# Nanobody variants against Diazepam-binding inhibitor-like 5

Target, Diazepam-binding inhibitor-like 5: MTLQVEFEQVAADVKKVKTRPVDQELLELYGLYKQATVGDNNTDKPGMLDMKGSAKWEAWNSRKGMSKDDAMTAYIALAKEVINKYGM

Starting nanobody, numbered sequentially along the chain: EVQLVESGGRLVRTGGSLRLSCAASGSISIINLMGWFRQAPGKEREVVAFITTGSGETWHADFVKGRFTISRDNAKNTVYLQMNSLKPEDTAVYYCAARSLFRMDLYWGQGTQVTVSS

Structure prediction before any mutation:
Amino acid sequence: MTLQVEFEQVAADVKKVKTRPVDQELLELYGLYKQATVGDNNTDKPGMLDMKGSAKWEAWNSRKGMSKDDAMTAYIALAKEVINKYGM
Amino acid sequence: EVQLVESGGRLVRTGGSLRLSCAASGSISIINLMGWFRQAPGKEREVVAFITTGSGETWHADFVKGRFTISRDNAKNTVYLQMNSLKPEDTAVYYCAARSLFRMDLYWGQGTQVTVSS
Repeated sequence: MTLQVEFEQVAADVKKVKTRPVDQELLELYGLYKQATVGDNNTDKPGMLDMKGSAKWEAWNSRKGMSKDDAMTAYIALAKEVINKYGM
Repeated sequence: EVQLVESGGRLVRTGGSLRLSCAASGSISIINLMGWFRQAPGKEREVVAFITTGSGETWHADFVKGRFTISRDNAKNTVYLQMNSLKPEDTAVYYCAARSLFRMDLYWGQGTQVTVSS
């Protein structure tokens, strides 16, 4: 209950930051979000020329084995750091 | 940081062959993709070929299939572009490029000129 609610709240809030976070921060948030909501990445790699898709796939795939609750906890911590860094 | 150094560009006749080399140095352990782009005068840079550093999977643009072959030296972080049956429209600066894990952008070399004459 409180973990899921906090996860949903920070996910909404992090989209409202005043300055766009750097790509590495966005990719880490994406990977943890997918691990938290879907679980392990079982999708095929994107085509090698799809640089953005590959980076996103790699960010999610690197979290394989992490429990959904652990991914939520890590996401919340990172999202709060990003919100503090970039302001709302 | 990754540094890419191309070599091998020169003037060749139509129908000729040429081999380009690109050596990577620096933080090379995280490079997962290397390849070639080219840019002809007044045109945008276009992708030519790529190779994965792990599995060696390759991709070639349709306009060079059957003529160009990318390869990699397993013992070095060096990639090659074997260019056969060269045409005047292949005249361009050829740039080496590399991708590191978790990045959306490419590292670039300074380029090597290939000129194909009639």

All structures and binding outcomes here are computational predictions, and none has been measured.

## 1. Candidate F50E

F50E sharply lowers the predicted affinity of the starting binder. Phe50 in CDR2 rests against target Leu49 and Met51, whereas the glutamate variant cannot be placed reliably. A charge probably suits this nonpolar patch poorly. The starting design remains the current lead.

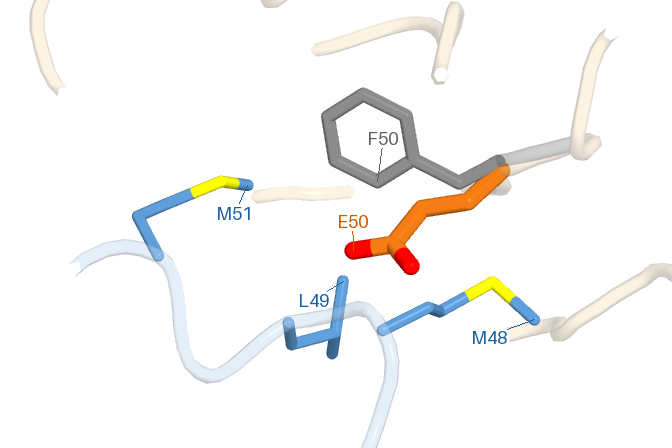
F50E laid onto the earlier pose, with the old side chain gray, the new one orange, and target Met48, Leu49 and Met51 blue. The close-ups each come from a single predicted structure, whose polar contacts are dashed; the text goes by what most predictions agree on, which may be fewer bonds.

## 2. Candidate F102S

The swap F102S is made, and the predicted outcome is a steep decline in binding. Phe102 in CDR3 covers the target's helical Glu58, Ala59 and Ser62, and its backbone hydrogen-bonds to Glu58. Serine yields no dependable pose, suggesting that the backbone needs the ring's support.

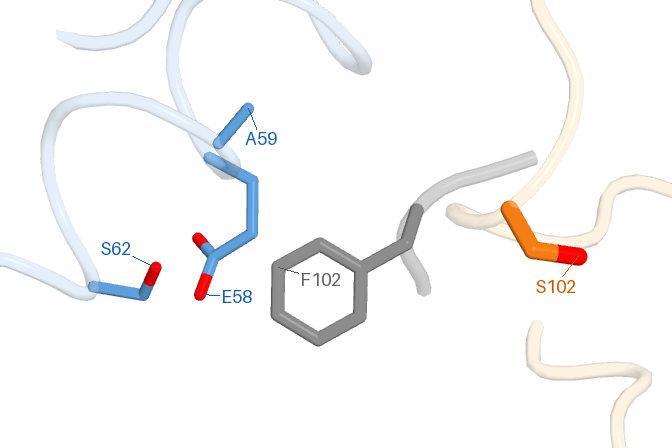
F102S beside target Glu58, Ala59 and Ser62.

## 3. Candidate F102L

With F102L, the binder's modelled hold on the target loosens greatly. Leucine keeps the position hydrophobic, yet the binding geometry is again uncertain. The helix may require the broad, flat face of phenylalanine.

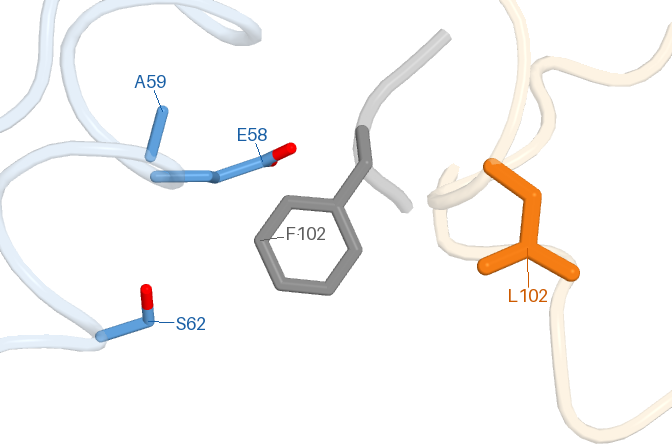
F102L laid onto the earlier pose, with target Glu58, Ala59 and Ser62.

## 4. Candidate F50L

In short, F50L is predicted to bind better. Leu50 keeps the contact with target Leu49 and trades Met51 for Met48, while the binder's framework Val47 now also reaches Leu49. In this design, a smaller hydrophobic side chain may let the target loop settle differently. The swap is carried forward.

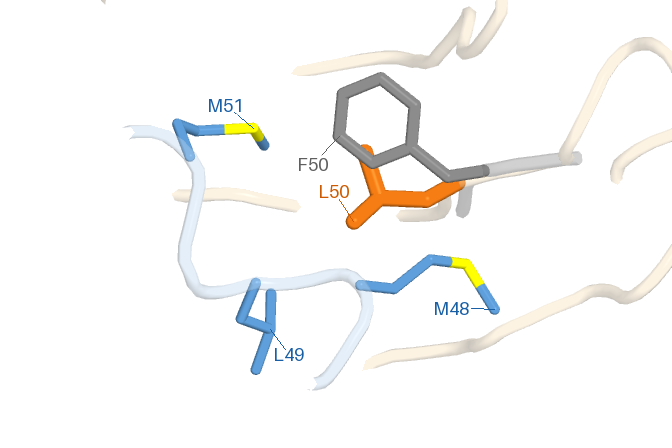
F50L beside target Met48, Leu49 and Met51.

## 5. Candidate T52R

With T52R in place, computed binding is stronger than for the current lead. Thr52 in CDR2 touches target Met48; arginine retains that contact and adds a hydrogen bond to the backbone of target Pro46. This bond plausibly outweighs the cost of approaching the target's positively charged Lys45. The current lead now carries F50L and T52R.

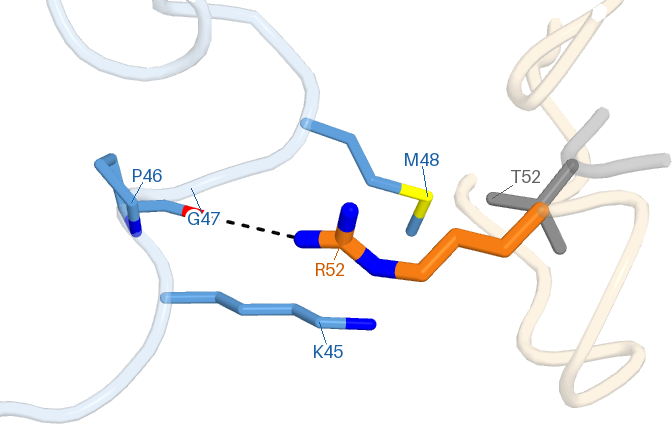
T52R with target Lys45, Pro46, Gly47 and Met48.

## 6. Candidate R99S

R99S greatly lowers predicted affinity. Arg99 in CDR3 lies against target Met51 and forms a salt bridge with Glu58; serine keeps only the Met51 contact. The pose shifts, breaking the hydrogen bonds from binder Asn32 and Arg52 to target Glu58 and Pro46, respectively. New contacts with target Asp23, Met51 and Ser54 do not compensate, suggesting that the salt bridge helps orient the binder.

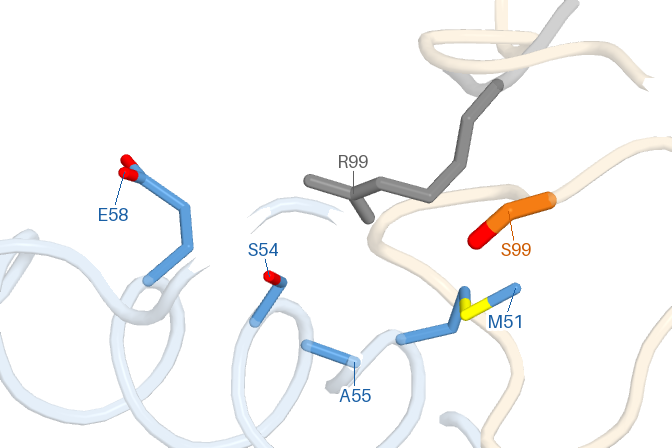
R99S with target Met51, Ser54, Ala55 and Glu58.

## 7. Candidate L106V

The binder receives L106V, and the result is a large decline in computed binding. Leu106 in CDR3 meets target Met51, but the valine variant has no trustworthy placement. Valine is shorter and branches nearer the backbone, so it may fall short of the methionine.

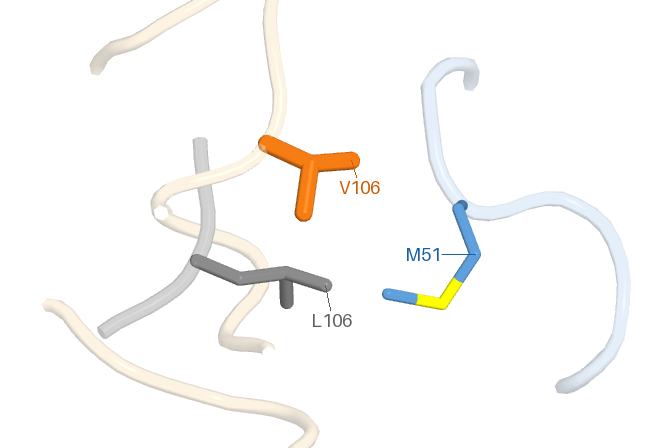
L106V beside target Met51.

## 8. Candidate M104D

With M104D, the predicted hold on the target becomes far looser. In the current lead, Met104 of CDR3 nestles against target Leu27 and Lys52. Aspartate leaves the pose unresolved, perhaps because a short, charged group cannot replace methionine's flexible nonpolar chain.

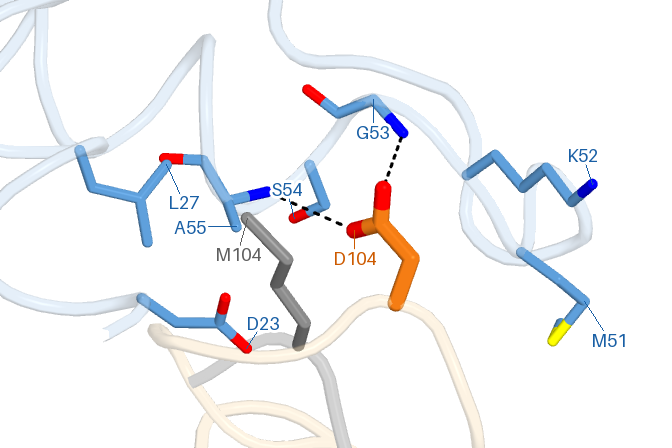
M104D among target residues including Asp23, Leu27, Lys52 and Ala55.

## 9. Candidate M104E

The expectation for M104E is much worse binding. Glutamate is closer to methionine in length, but it too gives no reliable complex. Charge is therefore a likelier problem than reach: any attraction to target Lys52 seems insufficient beside nonpolar Leu27 and acidic Asp23.

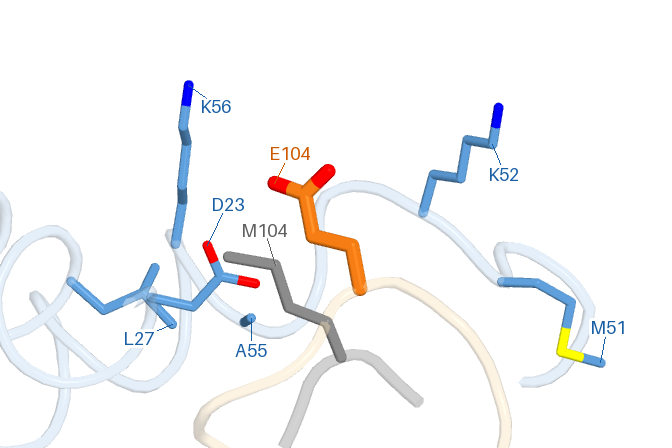
M104E among target residues including Asp23, Leu27, Lys52 and Lys56.

## 10. Candidate R52W

With R52W in place, modelled binding is far weaker than for the current lead. Tryptophan still touches target Met48 but lacks the hydrogen bond to Pro46. Binder Leu33 and Glu57 also lose contact with Met48, so the bulky ring may disturb the fit around that methionine.

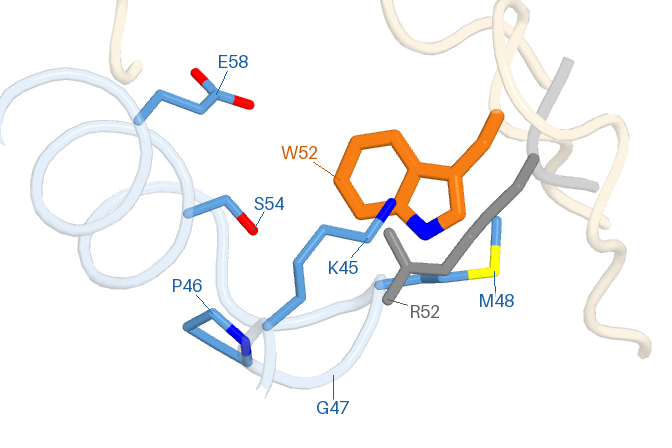
R52W with target residues including Lys45, Pro46, Gly47 and Met48.

## 11. Candidate L106T

L106T lowers the binder's predicted affinity severely, and no convincing pose emerges. Threonine resembles valine in shape and adds a hydroxyl, so it probably offers target Met51 neither the reach nor the nonpolar surface of Leu106.

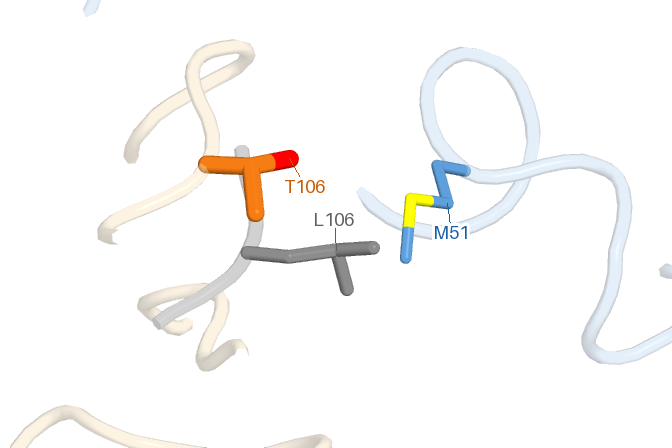
L106T beside target Met51.

## 12. Candidate L106A

The swap L106A is made, and computed binding declines steeply. Alanine removes most of the side chain that meets target Met51, and the binder's placement becomes uncertain. Together with valine and threonine, it points to a need for leucine's length.

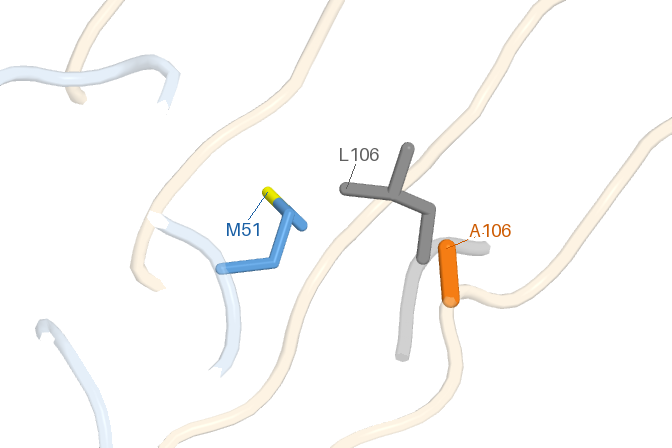
L106A beside target Met51.

## 13. Candidate F102N

With F102N, the modelled grip loosens markedly. Asn102 gives up phenylalanine's contacts with target Glu58, Ala59 and Ser62, and only grazes Asp23, Gln24 and Leu27. Binder Asn32 and Arg99 also lose their bonds to Glu58, while binder Asp105 approaches the like charge of target Asp23. The ring appears to hold CDR3 where the neighbouring polar interactions can form.

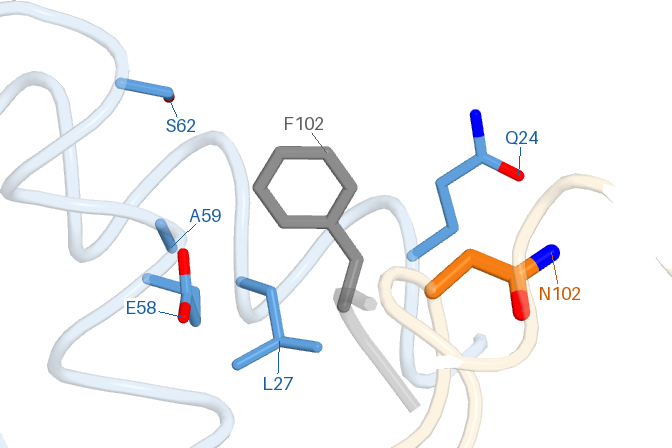
F102N with target Gln24, Leu27, Glu58, Ala59 and Ser62.

## 14. Candidate L33R

In brief, L33R is expected to bind far worse. Leu33 in CDR1 sits against target Met48 and Met51, and the arginine variant finds no well-defined binding mode. A long, charged side chain is probably hard to accommodate beside these methionines.

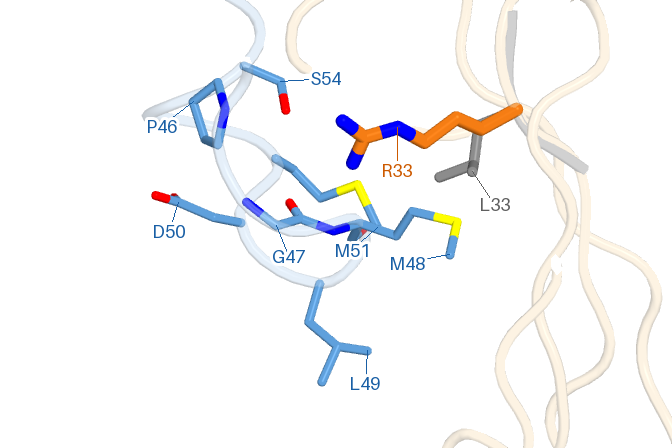
L33R laid onto the earlier pose, with target residues including Met48, Leu49, Asp50 and Met51.

## 15. Candidate R99Y

With R99Y in place, predicted binding is much weaker than for the current lead, and the pose is doubtful. Tyrosine could in principle cover target Met51, but it cannot form a salt bridge with Glu58. Since serine also fares poorly, arginine's charge seems to matter more than bulk alone.

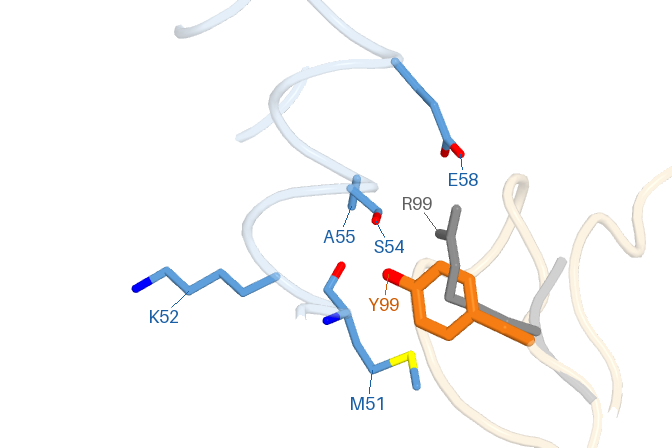
R99Y laid onto the earlier pose, with target residues including Met51, Ser54 and Glu58.

## 16. Candidate S100L

S100L raises the binder's predicted affinity. Neither serine nor leucine at this CDR3 position touches the target consistently, so direct contacts do not explain the gain. Neighbouring Arg99 newly meets target Ser54, which may reflect an adjustment of the loop. S100L joins F50L and T52R in the current lead.

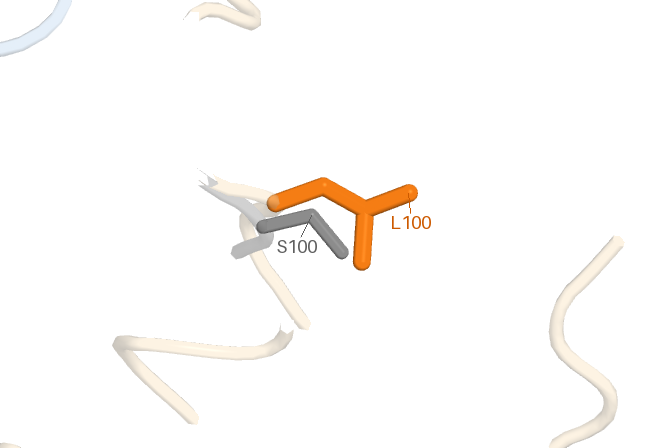
S100L, with no target residue close enough to be drawn.

## 17. Candidate L50F

The swap L50F is made, and the computed outcome is essentially no change. The restored phenylalanine keeps leucine's contacts with target Met48 and Leu49 and adds Met51. Leucine's earlier advantage thus seems to depend on the surrounding sequence, which now includes Arg52 and Leu100. The current lead retains Leu50.

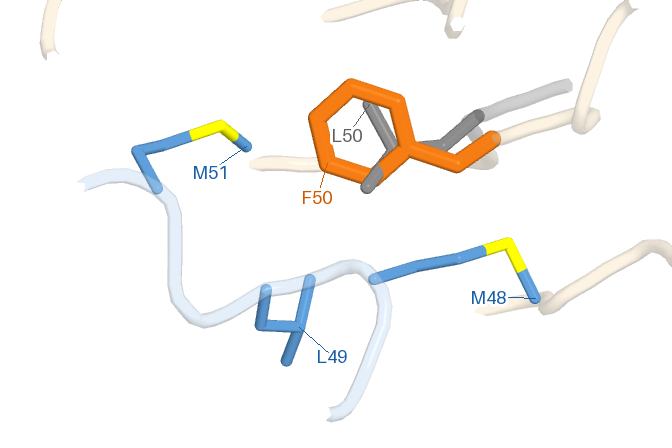
L50F beside target Met48, Leu49 and Met51.

## 18. Candidate R103E

With R103E, the predicted hold on the target loosens greatly. Arg103 in CDR3 only brushes target Gln24, Met51 and Ala55, and glutamate is similarly marginal against Leu27 and Ala55. Elsewhere, binder Leu33 loses target Met48, and binder Arg52 again lies near target Lys45. The faint contacts at position 103 hardly explain so large a loss; the charge reversal may act through loop shape or longer-range electrostatics.

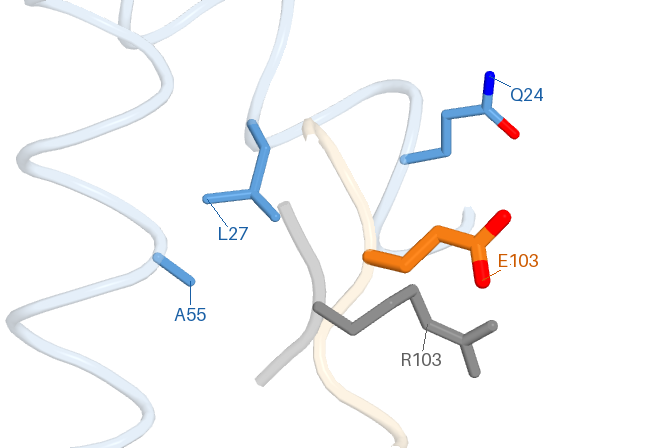
R103E with target Gln24, Leu27 and Ala55.

## Final design and target preferences

The best design overall carries F50L, T52R and S100L. It is predicted to bind far better than the start, with a confidently modelled interface.

Final sequence: EVQLVESGGRLVRTGGSLRLSCAASGSISIINLMGWFRQAPGKEREVVALIRTGSGETWHADFVKGRFTISRDNAKNTVYLQMNSLKPEDTAVYYCAARLLFRMDLYWGQGTQVTVSS

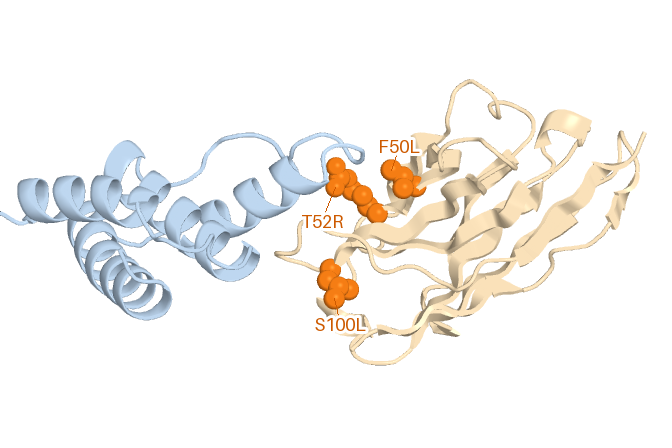
The final complex, with the target pale blue, the binder pale orange, and the side chains changed by F50L, T52R and S100L as orange spheres.

The predictions favor a hydrophobic surface around target Met48, Leu49 and Met51, supplied by binder Leu33, Val47, Leu50, Trp59 and Leu106. Position 50 accepts leucine or phenylalanine in the final background, whereas position 106 prefers leucine to every shorter residue tried. At the edge of this patch, binder Arg52 is favored, probably because it reaches the backbone of target Pro46.

On the target helices, the modelled interface centres on Glu58, which takes a salt bridge from binder Arg99 and hydrogen bonds from Asn32 and the Phe102 backbone. The favored binder keeps the aromatic ring at 102 and methionine at 104, the latter against target Leu27 and Lys52. Binder Leu100 and Arg103 are also preferred to the alternatives tried, despite little or no direct contact.

The predictions argue against acidic residues at binder positions 50, 103 and 104, arginine at 33 and tryptophan at 52. They likewise disfavor shortening Leu106 or giving up either the charge of Arg99 or the ring of Phe102.